The target is a restriction endonuclease from Cytophagales, or possibly one domain of it. The site in question is a largely helical surface with an adjoining loop.

Target sequence: MTNKEAYKLISVLMDIQASAGTKLEHAKNQTLKNASAFIEAYNDKLEDLNIDYCSTDDKGNIIRTAQGHYLFTKDNQRALSKELKKFMDSDVIVPFEIVSTGDKKGLSEPLVEYLAQAGFVRERLRVV

The starting point was a 72-residue minibinder: MKLIYNGVELEESKIKYAKDFLELYDKAEKLAESGDEDILYVQFQFGEWSDGTLAPFIIVVTKDGTYIYVRR

The predicted pose of the binder on its target:
Amino acid sequence: MTNKEAYKLISVLMDIQASAGTKLEHAKNQTLKNASAFIEAYNDKLEDLNIDYCSTDDKGNIIRTAQGHYLFTKDNQRALSKELKKFMDSDVIVPFEIVSTGDKKGLSEPLVEYLAQAGFVRERLRVV
Amino acid sequence: MKLIYNGVELEESKIKYAKDFLELYDKAEKLAESGDEDILYVQFQFGEWSDGTLAPFIIVVTKDGTYIYVRR
Repeated sequence: MTNKEAYKLISVLMDIQASAGTKLEHAKNQTLKNASAFIEAYNDKLEDLNIDYCSTDDKGNIIRTAQGHYLFTKDNQRALSKELKKFMDSDVIVPFEIVSTGDKKGLSEPLVEYLAQAGFVRERLRVV
Repeated sequence: MKLIYNGVELEESKIKYAKDFLELYDKAEKLAESGDEDILYVQFQFGEWSDGTLAPFIIVVTKDGTYIYVRR
């Protein structure tokens, strides 16, 4: 599983509103719990990349905008973009177990299709 | 509610909200891979709301400015 695929799945799961006590809620919460180490490693790597390329002041302090964003030169933005793509396309450092469910109640059809592709939703087999 | 990234509070200026994160992600991924010279880079991040809740958010840096895409 790539970092891109893992980020998408975990982010989509964070966005799901599951009714309390359902199998959907259990599978979501357990998968998110299993992904805690992935989330930490992912964020650490992104911060490392941002720090490697960000601008600093005359004293070496990291420059941030009023919104808290890093500043980058044009050349460093381009270099960072290449490194970000390489990171997102690489496999996760800390894999996690997906707890699957057959419960898709309340999920839109596009969301169910994605979650089935990602291995979170178990769909009924129609061909067999 | 305030978004916190790596211990730093972010202002809500230029924040873009969406009703569906799957759609938001797919649009942002398309931008990241488009080759559009106006898109400098895209970062897919995990941030925190002020109550400590983790949330996904996406930073889109363009020649016209930086945008934060977040659910809600």

All structures and binding outcomes here were predicted by computer, and none was measured. Replacements were always in the binder, and each design was built on and compared with the best so far, called the reference.

The first design, p.Leu10Tyr with p.Phe57Val, was expected to leave affinity about unchanged. Tyr10 kept leucine's contact with target His69 and added a hydrogen bond to the Gln67 backbone, with no evident benefit. Position 57 bonded to target Tyr7 through its backbone, which valine could do equally well.

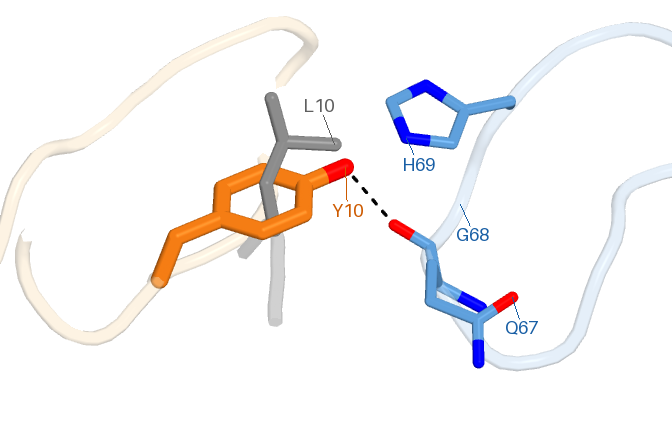
The p.Leu10Tyr replacement beside target Gln67, Gly68 and His69, with the old side chain gray, the new one orange and target residues blue. In every panel, a dashed line is a polar contact in that particular model; only those that persist from model to model count as bonds in the text.

Combining p.Glu33Lys and p.Pro56Tyr was expected to reduce affinity sharply, and no reliable complex emerged. Glu33 had formed a salt bridge with target Lys4, while Pro56 had nestled against target Ser11 and Met14. Charge repulsion, crowding by the tyrosine ring, or both could have been responsible.

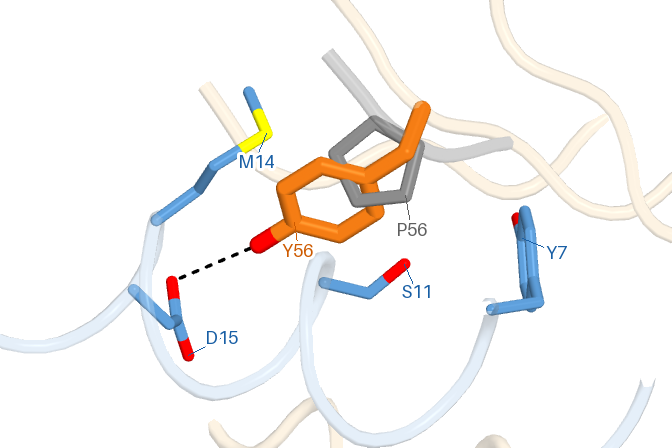
The p.Pro56Tyr replacement with target Tyr7, Ser11, Met14 and Asp15.

With p.Phe46Val and p.Val61His, expected affinity fell. Phe46, on the binder's second strand, had filled a mostly hydrophobic patch including target Tyr7, Ile10, Met14, Phe38, Ile39 and Tyr42. Of these, valine reached only Tyr7 and Ile39. Neither residue at 61 made lasting contact, so the lost ring was the likelier cause.

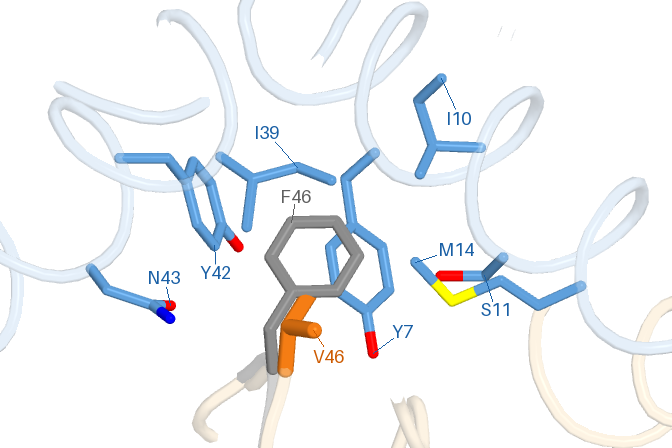
The p.Phe46Val replacement among target Tyr7, Ile10, Met14, Ile39 and Tyr42.

Next, p.Gln45Glu and p.Arg71Ala were expected to enhance affinity, and this design became the reference. Glu45 retained the backbone hydrogen bond to target Tyr7 but lost contact with Leu46, and Ala71 gave up arginine's salt bridge to target Asp15. Binder Phe46 also shed some contacts, so the interactions did not explain the gain.

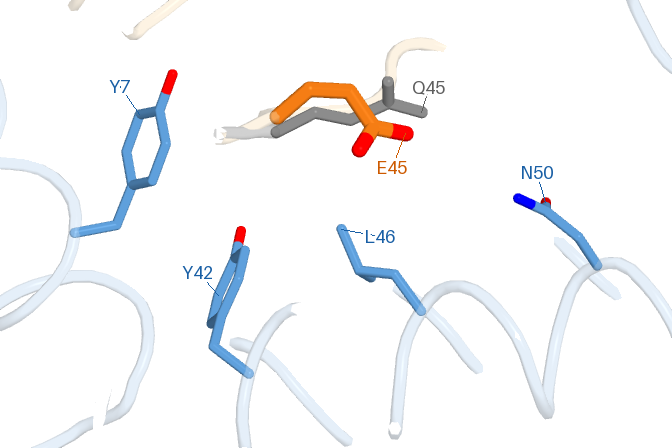
The p.Gln45Glu replacement near target Tyr7, Tyr42, Leu46 and Asn50.

Little change in affinity was expected from p.Tyr41Ser with p.Phe44Tyr, so the reference stood. Ser41 traded ring contacts with target Phe72 and Gln77 for a hydrogen bond to Ser81. Tyr44 behaved like phenylalanine, lying against target Tyr7 and Met88 and keeping the backbone bond to Tyr42.

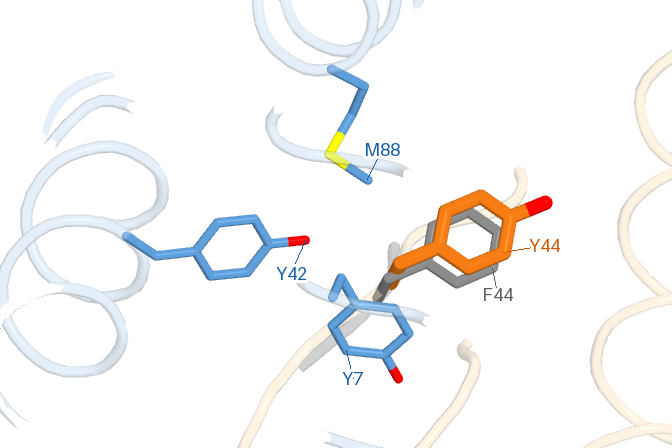
The p.Phe44Tyr replacement with target Tyr7, Tyr42 and Met88.

A design carrying p.Asp20Asn, p.Phe21Lys, p.Tyr41Thr and p.Phe44Ile was expected to reduce affinity greatly. Asn20 removed a negative charge near target Asp15, Lys21 formed a salt bridge to it, and Thr41 hydrogen-bonded to target Gln77. However, position 21 lost target Tyr7, position 44 lost Met88, and the binder helix lost salt bridges to Lys4 and Lys8. The new polar contacts apparently could not compensate.

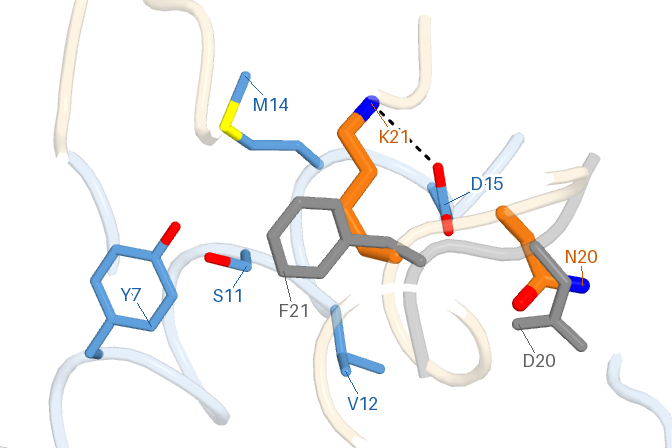
The p.Phe21Lys and p.Asp20Asn replacements near target Tyr7, Ser11, Val12 and Asp15.

The pair p.Leu22Val and p.Glu45His lowered expected affinity. From the binder helix, Leu22 had spanned target Val12, Leu111 and Tyr114, whereas the shorter valine reached only Val12. His45 kept the backbone bond and touched target Leu46. Lost hydrophobic contact was a plausible cause, though histidine may have contributed.

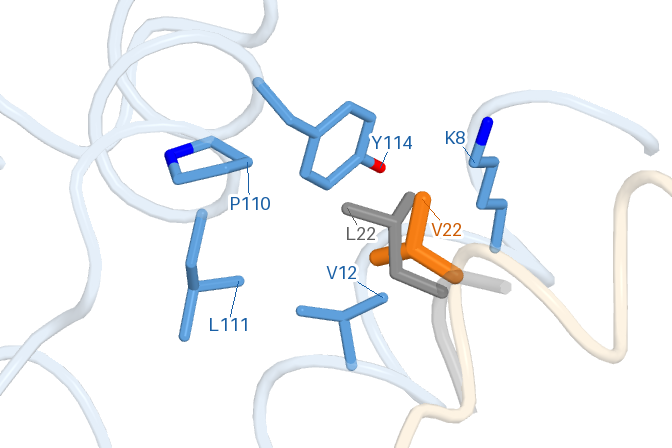
The p.Leu22Val replacement facing target Val12, Leu111 and Tyr114.

Together, p.Glu29Asn, p.Glu33Lys, p.Phe46Val and p.Leu54Phe were expected to reduce affinity severely, and the binder could not be placed with confidence. Both glutamates that had paired with target Lys4 were gone, as was the ring at 46. A bulkier side chain also replaced Leu54, which had rested on target Met14 and Ile39. No single cause could be separated out.

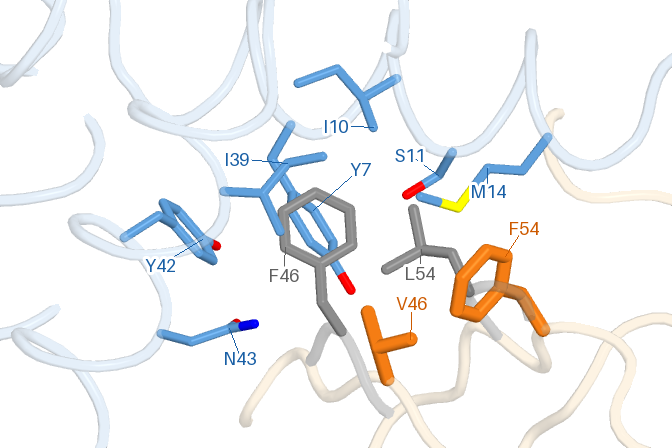
The p.Phe46Val and p.Leu54Phe replacements with target Tyr7, Ile10, Met14, Ile39 and Tyr42.

For p.Lys19Ile, p.Phe21Leu, p.Glu29Arg and p.Leu54Lys, a large drop in affinity was expected, again without a dependable binding geometry. Lys19 had only grazed target Asp15. The other replacements looked more disruptive, removing the ring beside target Tyr7, reversing a charge facing Lys4, and putting a charge where leucine had met hydrophobic Met14 and Ile39.

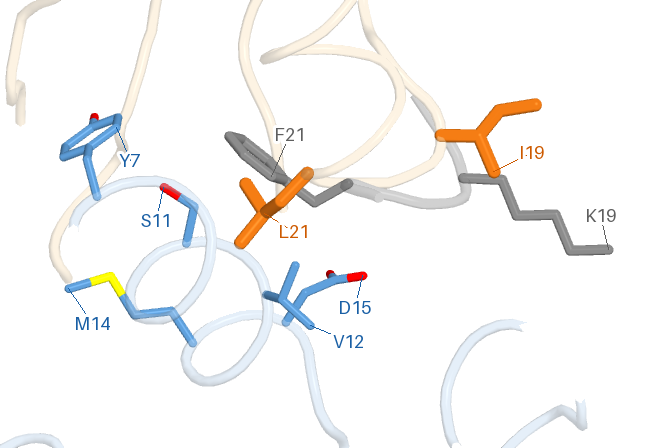
The p.Phe21Leu and p.Lys19Ile replacements near target Tyr7, Ser11 and Asp15.

Introducing p.Phe44Ile and p.Glu45Met was expected to reduce affinity markedly. Both positions kept their backbone hydrogen bonds, but Ile44 again failed to reach target Met88, and binder Leu22 lost target Leu111. This suggested that hydrophobicity alone was insufficient at 44, although the loss of glutamate at 45 could also have mattered.

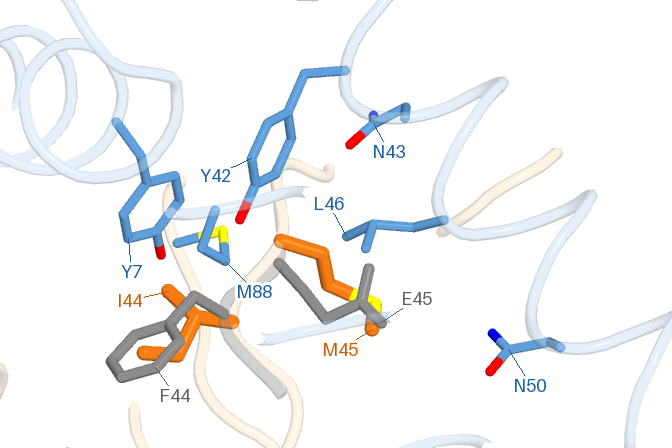
The p.Phe44Ile and p.Glu45Met replacements with target Tyr7, Tyr42, Leu46 and Met88.

Expected affinity dropped steeply with p.Phe21His, p.Glu29Pro, p.Leu40Ala and p.Leu54Asn. His21 gained hydrogen bonds to target Ser11 and Asp15 but lost Tyr7. Pro29 abandoned the salt bridge to target Lys4 and may have strained the binder helix. Ala40 only brushed target Gln77, and Asn54 lost Ile39, so the damage was probably spread across the interface.

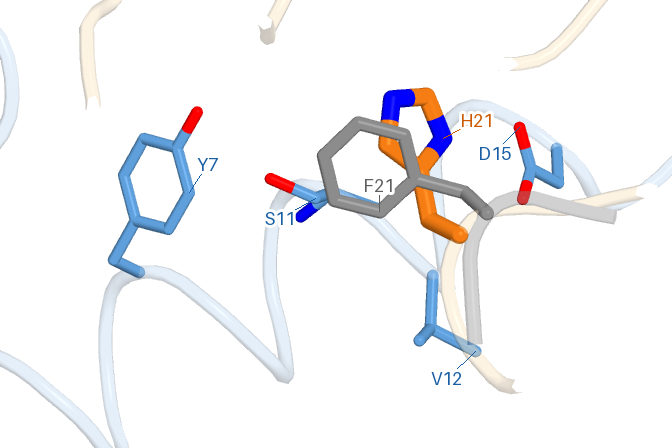
The p.Phe21His replacement beside target Tyr7, Ser11, Val12 and Asp15.

The combination of p.Glu11Pro, p.Lys14Gln, p.Phe44Tyr and p.Lys63Glu was expected to enhance affinity and became the new reference. Loop positions 11 and 14 had little or no target contact before or after, and Tyr44 preserved the contacts of phenylalanine. Glu63 formed a salt bridge with target Lys74, where lysine had made no stable contact. That charge pairing was an appealing explanation, but it was not tested alone.

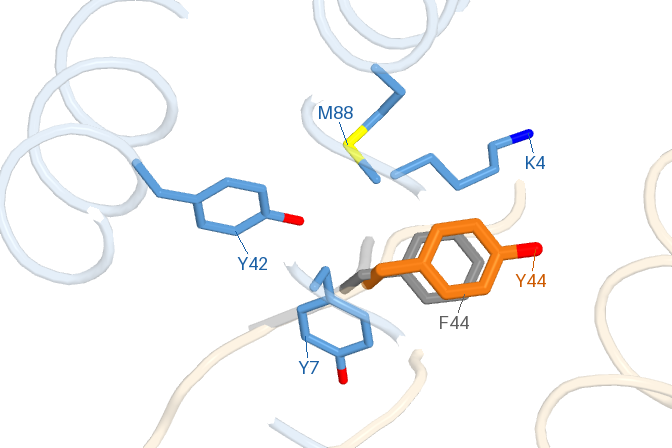
The p.Phe44Tyr replacement with target Lys4, Tyr7, Tyr42 and Met88.

A major reduction in affinity was expected from p.Leu22His with p.Tyr25Arg. His22 lost target Leu111 and Tyr114 and scarcely reached Val12. Tyr25 had lain along target Lys4 and Lys8, whose long aliphatic stems suit a ring, whereas arginine brought a positive charge close to Lys8. Binder Asp26 also lost its salt bridge to that lysine.

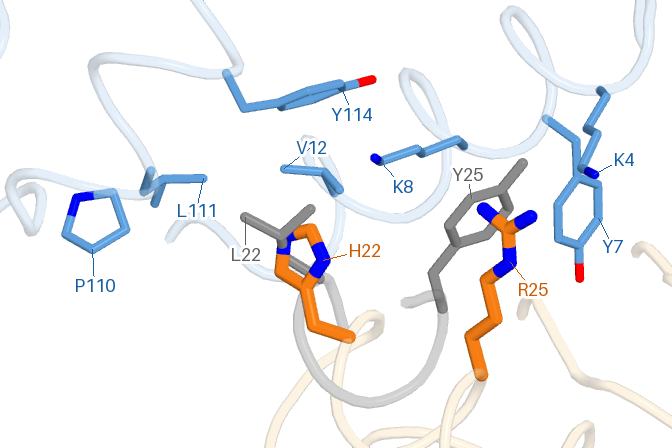
The p.Leu22His and p.Tyr25Arg replacements near target Lys4, Lys8, Val12, Leu111 and Tyr114.

The set p.Asp20Ser, p.Tyr25Leu, p.Tyr44Met and p.Glu45Leu was expected to reduce affinity substantially. Ser20 removed the like charge near target Asp15, and Leu45 touched target Leu46. But Leu25 no longer reached target Lys4, Met44 missed Met88, and binder Asp26 parted from Lys8. Flexible aliphatic side chains seemed poor substitutes for the two rings.

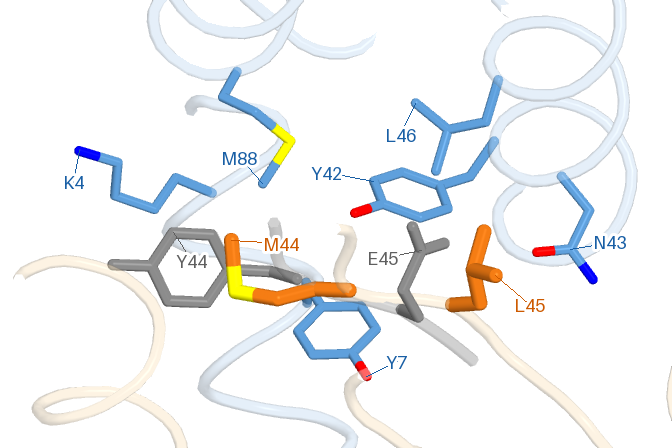
The p.Tyr44Met and p.Glu45Leu replacements with target Tyr7, Tyr42, Leu46 and Met88.

With p.Tyr25Phe, p.Tyr41Asp, p.Tyr44His and p.Glu63Asp, expected affinity stayed about level, and the reference was kept. Phe25 contacted target Lys4, Tyr7 and Lys8, and His44 held both Tyr7 and Met88, consistent with a preference for flat rings. Asp41 hydrogen-bonded to target Ser81. The shorter Asp63 hardly reached target Lys74, which cast doubt on the importance of that salt bridge.

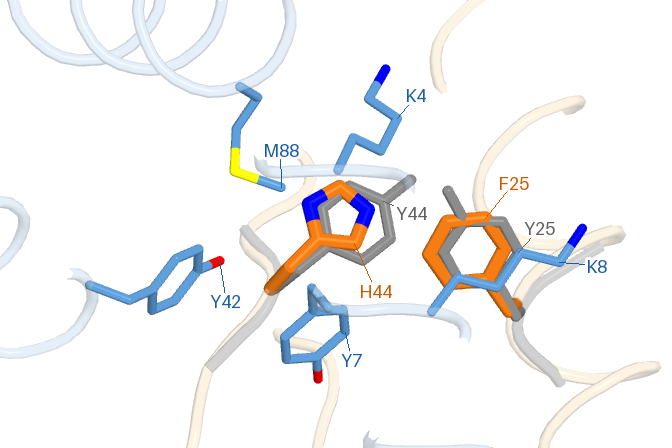
The p.Tyr44His and p.Tyr25Phe replacements among target Lys4, Tyr7, Lys8, Tyr42 and Met88.

Pairing p.Leu40His with p.Ile58Val was expected to reduce affinity considerably. His40 leaned against target Gln77 and lost the backbone hydrogen bond Leu40 had made to Ser81, while position 58 remained marginal to target Tyr7. Distant links also vanished, including binder Asp26 to target Lys8. The binder may have shifted, since the local changes hardly accounted for so large an effect.

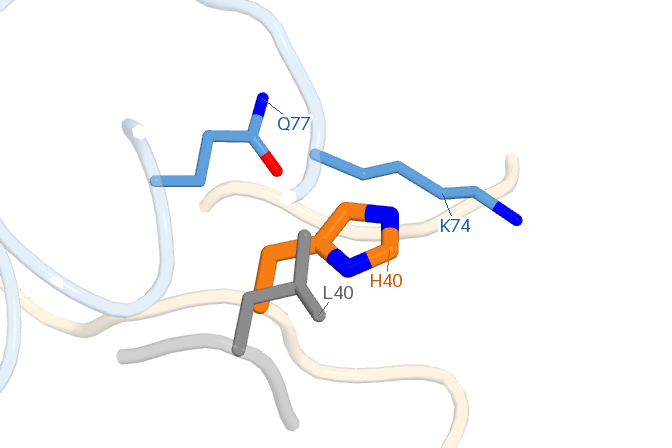
The p.Leu40His replacement near target Lys74 and Gln77.

No appreciable change in affinity was expected from p.Tyr25Phe with p.Glu45Gln. Phe25 again added target Tyr7 to its lysine contacts, so the hydroxyl appeared dispensable. Gln45 kept the backbone bond to Tyr7, suggesting that a negative charge was not essential there.

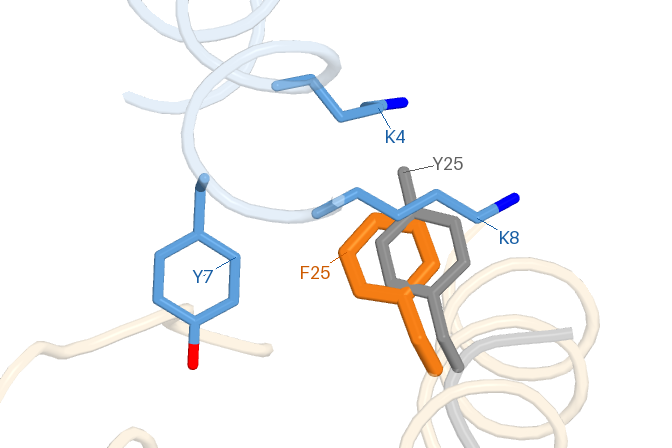
The p.Tyr25Phe replacement with target Lys4, Tyr7 and Lys8.

The best design overall was the twelfth, carrying p.Glu11Pro, p.Lys14Gln, p.Phe44Tyr, p.Gln45Glu, p.Lys63Glu and p.Arg71Ala. It was expected to enhance affinity greatly over the start, and its interface was modelled with confidence.

Final sequence: MKLIYNGVELPESQIKYAKDFLELYDKAEKLAESGDEDILYVQYEFGEWSDGTLAPFIIVVTEDGTYIYVAR

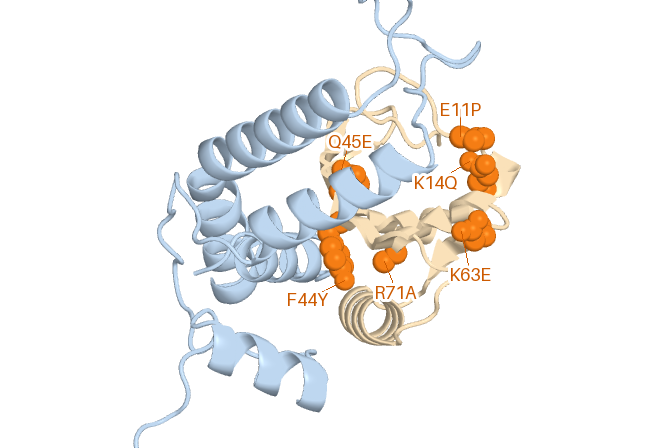
The whole final complex, with the target pale blue, the binder pale orange and side chains that differ from the start as orange spheres.

Bearing in mind that replacements always came in groups, the predictions favored a binder that surrounded target Tyr7 with rings. That meant phenylalanine at binder positions 21 and 46, tyrosine or phenylalanine at 25, and phenylalanine, tyrosine or histidine at 44 to reach target Met88. They also favored binder Leu22 against target Val12, Leu111 and Tyr114, and binder Leu54 and Pro56 beside target Met14. Acidic side chains at 26, 29 and 33 suited target Lys8 and Lys4, with a less certain benefit from one at 63.

Binder position 41 accepted small polar residues, 45 took glutamate or glutamine, 40 was best left as leucine, and the arginine at 71 was dispensable. The changes to avoid, by these predictions, were positive charges facing the target's lysines, shorter or polar substitutes at the hydrophobic contacts, and trading a well-seated ring at 21 for an extra hydrogen bond or salt bridge.